# Side-chain replacements in a minibinder against an OmpH family protein

The target was an OmpH family outer membrane protein from unclassified Flavobacteriales.

Target sequence: MANTFYNWTAILILLFLHFKNYFMLKKCFCLFVFFSIYFCEGQKVAYVDSKYILNNIPEFTSAQEEIEDLSKMWEEEIQNLYLEIEKMYKSYKAEKYLLPEKEKKAFEENIIAREQEVREYQKSLFGPDGKLYKKQREKIEPIQEIIYNAIQEYAEKNRYEIIFDKSSELIMLYSNEDLDISNDILDQLGYNY

Starting binder: FLRSPQEASEALWELLEEAEEEADKNGDDIDARLRRLQASRPGVKAVRKQALALLNSSQVPAR

Computed backbone of the complex, before any changes:
Amino acid sequence: MANTFYNWTAILILLFLHFKNYFMLKKCFCLFVFFSIYFCEGQKVAYVDSKYILNNIPEFTSAQEEIEDLSKMWEEEIQNLYLEIEKMYKSYKAEKYLLPEKEKKAFEENIIAREQEVREYQKSLFGPDGKLYKKQREKIEPIQEIIYNAIQEYAEKNRYEIIFDKSSELIMLYSNEDLDISNDILDQLGYNY
Amino acid sequence: FLRSPQEASEALWELLEEAEEEADKNGDDIDARLRRLQASRPGVKAVRKQALALLNSSQVPAR
């Protein structure tokens, strides 16, 4: 009788402990599943249109205009230098029959030397590492750096992993407009668009 | 794939210099030099426009 009674109480205690453990296991499983949902994050990406951003920065449009105006001024100067040499040729052609052979040769060499000087001057302006390219670096590169730093700061603040440039040589056949952060970059820099 | 604007400009100017050297080797007379000078003047505008086009293609921020 007493052993039967203790056996029933022991069975009830074991059932209670088993049920409690099962319920705790279900709670842990639900929390684990819930936690797993929160840890399943996709890659956070965005893109910018760097040409669009630049075109909404007055300092950039002003710098482009200055560079273009300077290039027009240099072109006109070079055209005038070539006109000067043309006049030298025409003067020589009209007078050469009055000159000794030594003086004819010296005159021709001087005209040819002058042509070379104008060509070297043109190269110093528009050629590799010329004044036009140096002016672009002086005026434009600081603006590009400001945009680059703004993109870096925005990406870090908003936890973007990759930001693409739509204006680059990267081919984007389709892009969701919600991923375009170009206007957010302009807002961060304090520009109207 | 694409060269920097500096490298593209170097290639163009090298070709222009080679063409000038060939003309000098041919020993052109004064009339031929004058005609060549007059014909080269439209090229001054083309050189400016090409230089600006190369600059504009490089205005995307560099990494």

All structures and binding outcomes here were predicted by computer, and none was measured.

## 1. P61E

Binder Pro61, in the C-terminal tail, rested against target Ser50. The predicted outcome was no real change in binding, so the starting design stayed as the reference, the best design so far. Glu61 sat near the like charge of target Glu169, apparently at little cost.

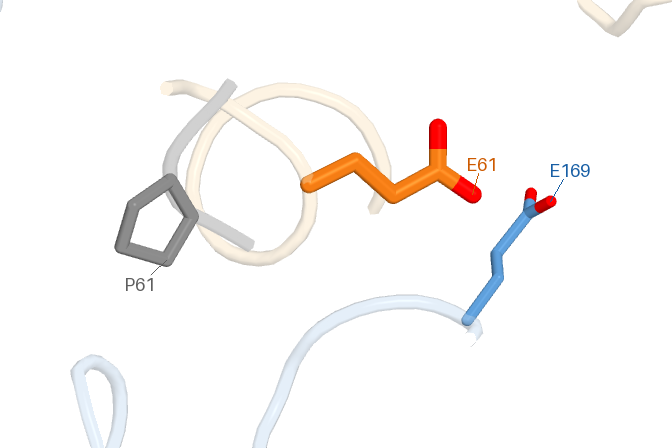
P61E near target Glu169, with the old binder laid onto the new pose, the old side chain gray, the new one orange and the target blue. These views use one predicted model apiece and draw its polar contacts as dashes; the text goes by what most predictions agree on, which may be fewer bonds.

## 2. S9N and S58T

Ser9, in the binder's first helix, touched target Pro128 and Tyr133, while Ser58 grazed target Gln136 and Gln144. The pair appeared inconsequential for predicted binding and was dropped. Asn9 hydrogen-bonded to the target's Phe126 backbone but lost Tyr133, perhaps an even trade. Thr58 remained peripheral.

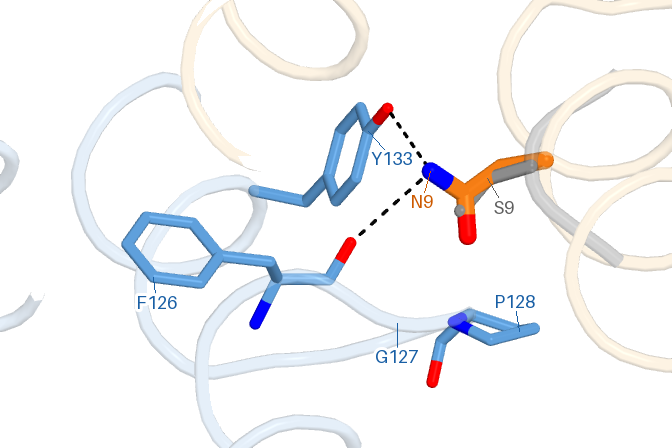
S9N with target Phe126, Gly127, Pro128 and Tyr133.

## 3. E20F and K25R

Binder Glu20 formed a salt bridge with target Arg119, close to target Glu115. Binder Lys25 had no stable contact. The mutant was modelled as binding-neutral and was not kept. Phe20 lay against Arg119, and binder Asp24 took over the salt bridge, possibly compensating. Arg25 found no partner.

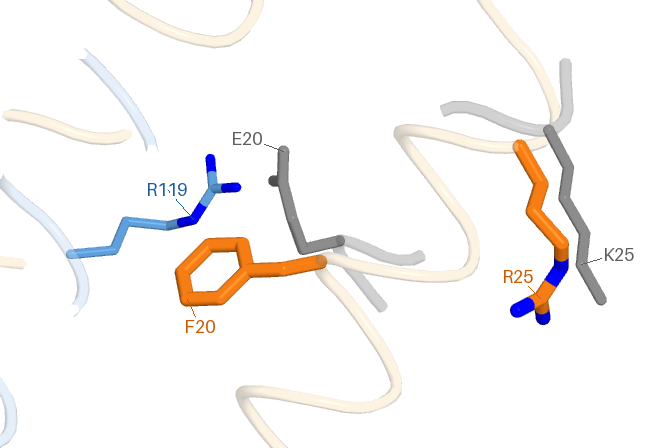
E20F and K25R, with target Arg119.

## 4. L37I

Leu37, in the binder's second helix, sat against target Tyr82, Ile85, Glu86 and Tyr89. The computed verdict was beneficial, and this mutant became the reference. Ile37 kept those partners and added Glu115. Binder Leu34 also reached target Lys90, and binder Ser40 met Tyr82. Isoleucine branches closer to the backbone than leucine, which probably fitted this largely hydrophobic patch better.

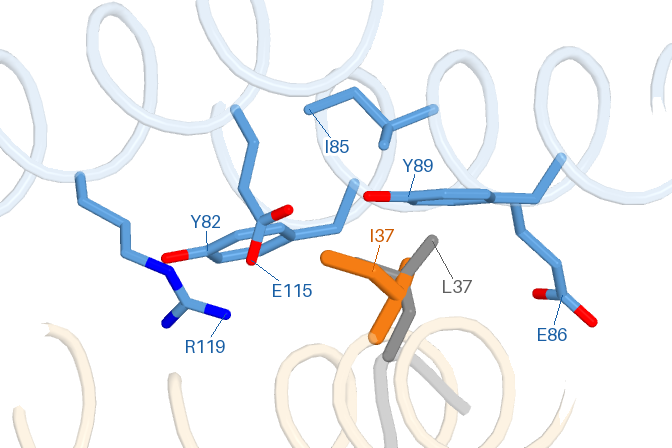
L37I with target Tyr82, Ile85, Glu86, Tyr89 and Glu115.

## 5. V44W

Binder Val44 nestled among target Glu75, Ile78, Gln79 and Tyr82. The predicted outcome was a large loss of binding, and the reference stood. Trp44 touched only target Gln122, while binder Ile37 lost Ile85 and Glu86. The indole was probably too bulky for the site and disturbed the helix's seating.

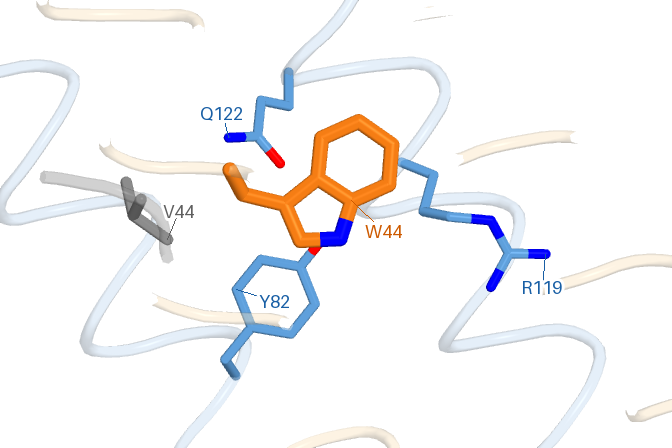
V44W with target Tyr82, Arg119 and Gln122, the old binder laid onto the new pose.

## 6. I37Y and L55M

Binder Ile37 occupied the patch between target Tyr82 and Tyr89, and Leu55 contacted target Leu132, Tyr133 and Gln136. The pair appeared strongly detrimental to predicted binding and was discarded. Tyr37 hydrogen-bonded to the Tyr82 backbone but lost Glu86, Tyr89 and Glu115. Met55 retained only Gln136. Both sites lost nonpolar contact, so either could have been responsible.

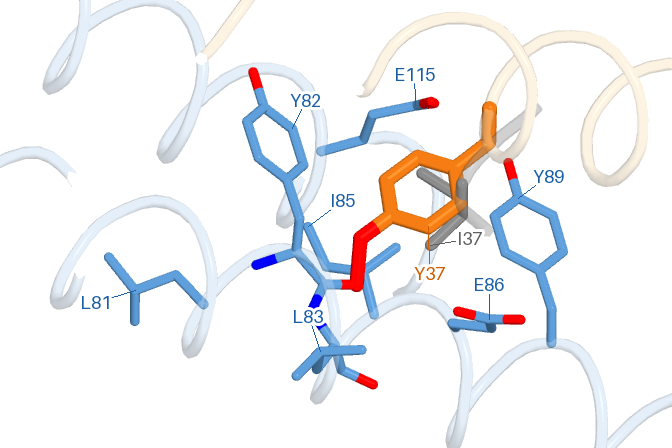
I37Y with target Tyr82, Ile85, Glu86, Tyr89 and Glu115.

## 7. N56V and R63F

Binder Asn56 brushed target Gln64, and the terminal Arg63 leaned on target Tyr148. The mutant was predicted to be binding-neutral and was set aside. Val56 made no lasting contact, whereas Phe63 reached target Ser50, Ile147, Tyr148, Ile151 and Asp165. The extra contacts did not explain the flat result, though a mobile tail may contribute little.

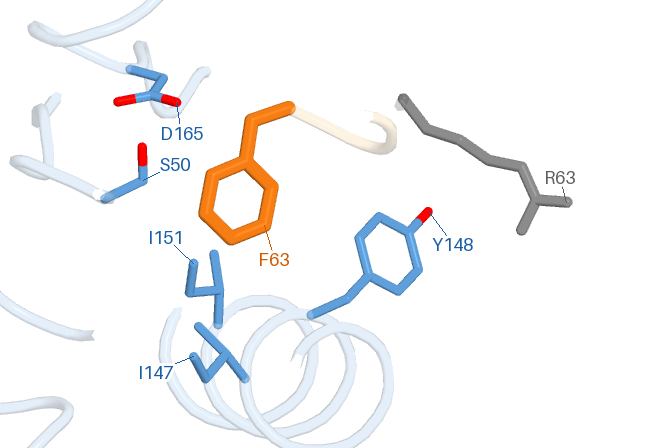
R63F with target Ser50, Ile147, Tyr148, Ile151 and Asp165, the old binder laid onto the new pose.

## 8. E10F and R33G

Binder Glu10 touched target Pro128, and Arg33 lay along target Tyr89 and Ile112. The computed verdict was strongly detrimental, leaving the reference unchanged. The mutant could not be placed reliably, so its contacts were unknown. Glycine removes the side chain and tends to destabilize helices, but Phe10 may have contributed too.

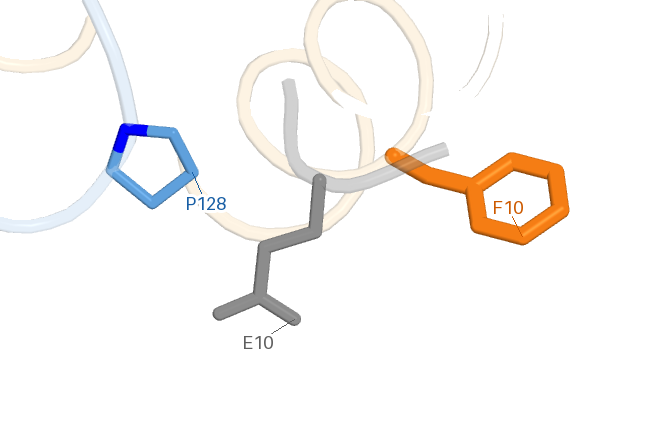
E10F with target Pro128, the mutant laid onto the earlier design's pose.

## 9. E20Y

Binder Glu20 still held its salt bridge to target Arg119. The expected outcome was no real change in binding, and the replacement was not kept. Tyr20 rested against Arg119, much as phenylalanine had. Aromatic rings can associate with arginine, which may have offset the lost charge pair.

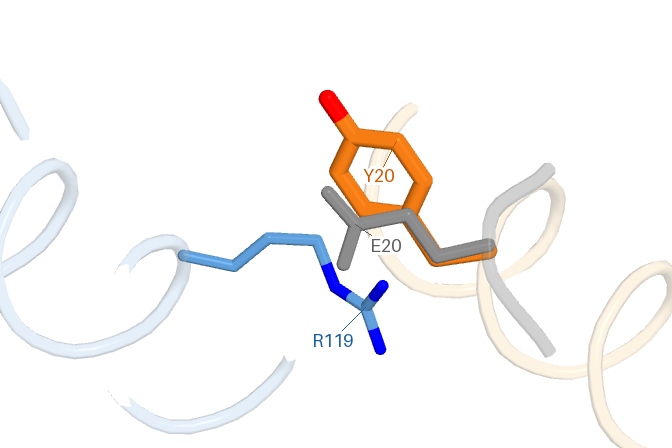
E20Y with target Arg119.

## 10. R33P and R48K

Binder Arg33 contacted target Tyr89 and Ile112. Binder Arg48 hydrogen-bonded to target Ser71, paired with Glu75 and touched Lys72 and Phe126. The pair appeared severely detrimental to predicted binding and was dropped. No dependable binding arrangement emerged. Proline can disrupt a helix, and lysine lacks arginine's broad hydrogen-bonding group, so both were plausible causes.

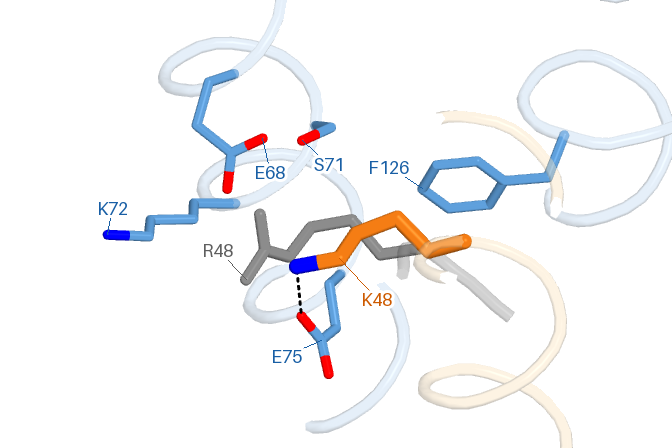
R48K with target Glu68, Ser71, Lys72, Glu75 and Phe126.

## 11. Q38M and Q59H

Binder Gln38 hydrogen-bonded to target Glu86. Gln59, in the binder's tail, touched target Phe60 and hydrogen-bonded to Gln64 and, through backbone, Gln144. The mutant was a large loss for modelled binding, so the reference stayed. Met38 touched Ile85 and Glu86 without a hydrogen bond, and His59 bonded instead to the target's Ser167 backbone. Binder Ile30 also lost target Tyr89 and Tyr92. Losing the glutamines' polar contacts probably mattered, though their shares could not be separated.

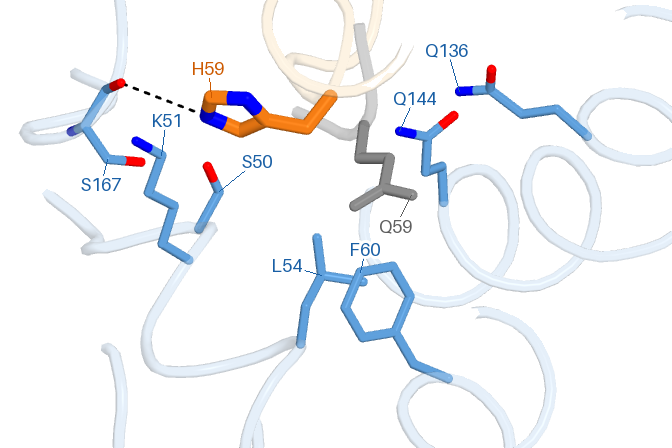
Q59H with target Phe60, Gln136, Gln144 and Ser167.

## 12. W13Y and V44H

Binder Trp13 spanned target Gln122, Lys123, Phe126, Gly127 and Pro128, while Val44 filled the site beside target Ile78. The predicted verdict was strongly detrimental, and neither replacement was kept. The smaller Tyr13 held only Lys123 and Gly127. His44 kept Tyr82 and hydrogen-bonded to Gln122 but left Ile78. As with Trp44, binder Ile37 lost contacts, again suggesting that a ring fitted poorly at 44, although Tyr13 may have added to the damage.

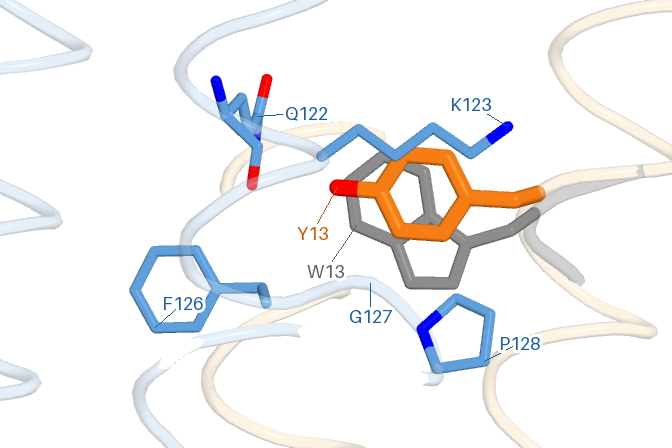
W13Y with target Gln122, Lys123, Phe126, Gly127 and Pro128.

## 13. R41V

Binder Arg41 formed a salt bridge with target Glu86, touched Tyr82 and Leu83, and made a backbone hydrogen bond to Gln79. The predicted outcome was no real change in binding, and the reference was retained. Val41 preserved everything except the salt bridge and fitted against Gln79, suggesting that the charge pair was dispensable.

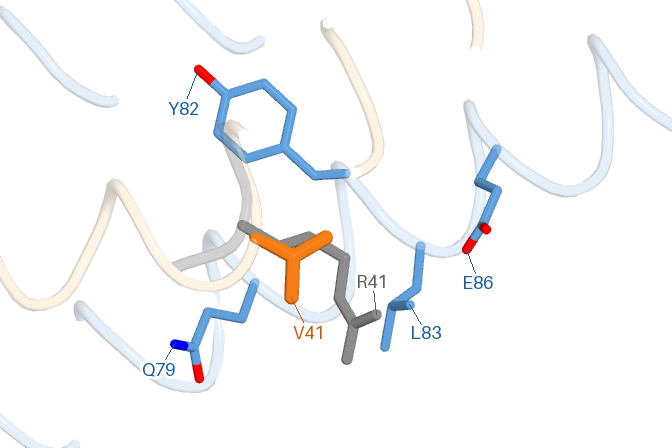
R41V with target Gln79, Tyr82, Leu83 and Glu86.

## 14. F1M and S9L

Binder Phe1 had no persistent contact, and Ser9 now only skimmed target Pro128 and Tyr133. The pair appeared beneficial to predicted binding and became the new reference. Leu9 settled against target Gly127, Pro128 and Tyr133, and binder Gln6 gained contacts with Pro128 and Asp129. Leucine probably covered this nonpolar surface better than serine or asparagine. Met1 had no steady partner, making Leu9 the likelier cause, though it was not tested alone.

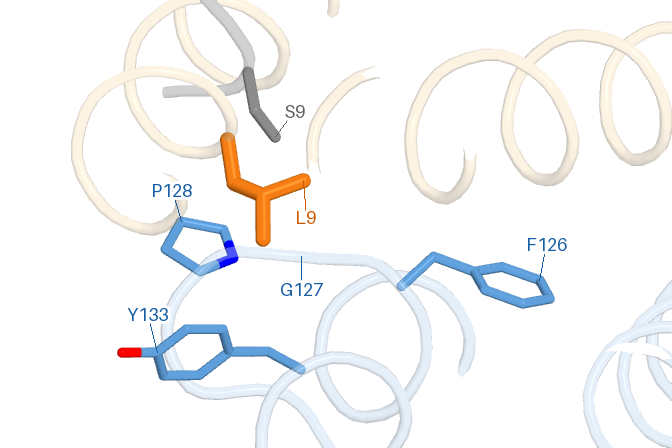
S9L with target Phe126, Gly127, Pro128 and Tyr133.

## 15. R33Y and R36K

Binder Arg33 lay against target Tyr89 and Ile112, while Arg36 had no consistent partner in this reference. The mutant was a loss for predicted binding and was discarded. Tyr33 kept both contacts, and Lys36 paired with target Glu115 but approached the positive Arg119. Binder Ser40 lost its hydrogen bond to Arg119, and Leu9 lost target Tyr133. These contacts did not single out a cause.

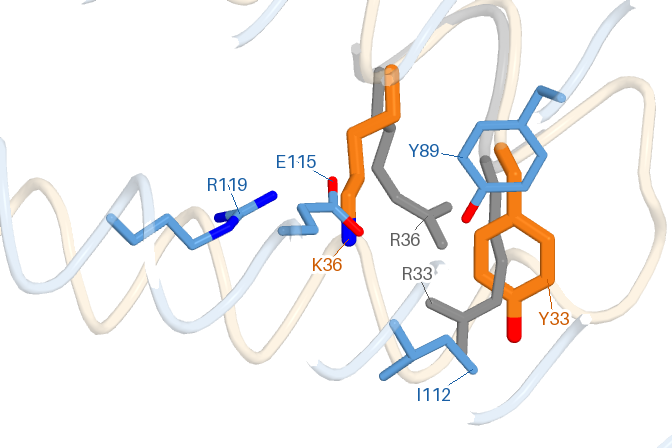
R33Y and R36K with target Tyr89, Ile112, Glu115 and Arg119.

## 16. R33Y

Here only binder Arg33, beside target Tyr89 and Ile112, was replaced. The computed verdict was detrimental, so the reference stood. Tyr33 kept Ile112 and hydrogen-bonded to target Glu115 and Arg119, but left Tyr89. Binder Asp31 lost its salt bridge to target Lys93, and Leu34 lost Glu86 and Lys90. Tyrosine alone was thus enough to lower predicted binding, perhaps because its rigid ring was harder to accommodate than flexible arginine.

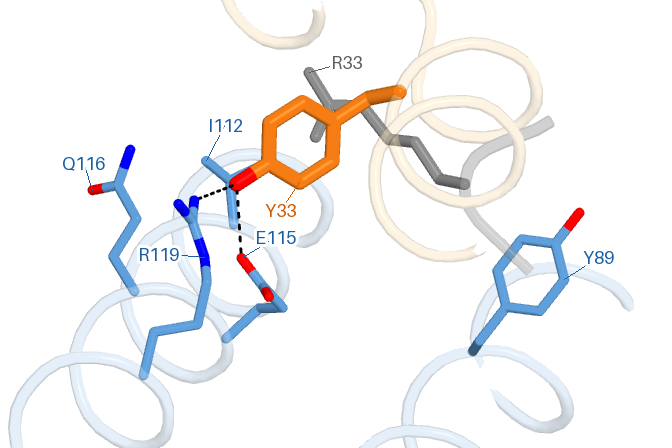
R33Y with target Tyr89, Ile112, Glu115, Gln116 and Arg119.

## 17. R33Y and S40N

Binder Arg33 contacted target Tyr89 and Ile112, and Ser40 touched target Tyr82 and hydrogen-bonded to Arg119. The predicted outcome was a loss of binding, and the pair was not kept. Asn40 made no stable contact, while Tyr33 repeated the rearrangement seen on its own. Tyrosine could therefore account for the loss, leaving the effect of Asn40 unclear.

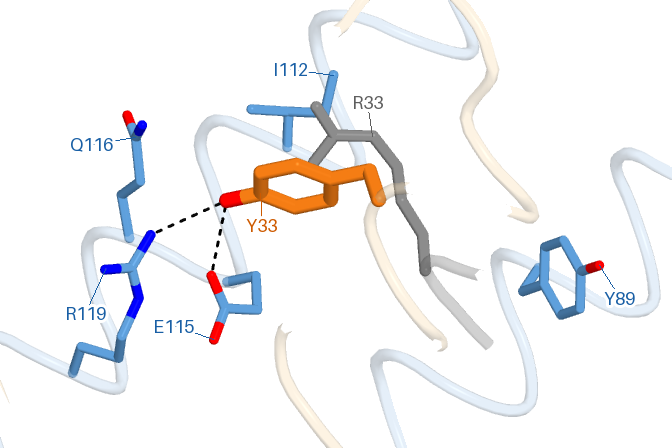
R33Y with target Tyr89, Ile112, Glu115, Gln116 and Arg119.

## What the predictions favored

The best design was mutant 14, carrying F1M, S9L and L37I. Its predicted binding was far better than the starting design's, with a confidently modelled interface.

Final binder: MLRSPQEALEALWELLEEAEEEADKNGDDIDARLRRIQASRPGVKAVRKQALALLNSSQVPAR

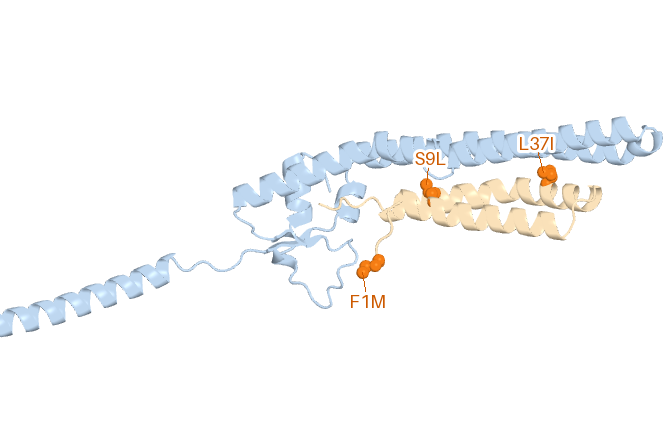
The final complex, with the target pale blue, the binder pale orange and side chains that differ from the start as orange spheres.

The predictions favored well-fitted hydrophobic side chains at two target surfaces. Along target Ile78 to Tyr89, the binder did best with compact, branched Ile37 and Val44. Around target Phe126 to Tyr133, it did best with Leu9, supported by Trp13 and Leu55, although these three were never changed alone.

Arginine was preferred at binder position 33, against target Tyr89 and Ile112. The predictions also favored retaining the hydrogen-bonding Gln38, Arg48 and Gln59, on evidence from paired replacements only. The salt bridges at binder positions 20 and 41 were replaceable, and changes at 61 and 63 brought no predicted gain.

The clearest choices to avoid were tryptophan at binder position 44 and tyrosine at 33. Histidine at 44, tyrosine at 37, and glycine or proline at 33 were also suspect, each having appeared in a double mutant with a large predicted loss.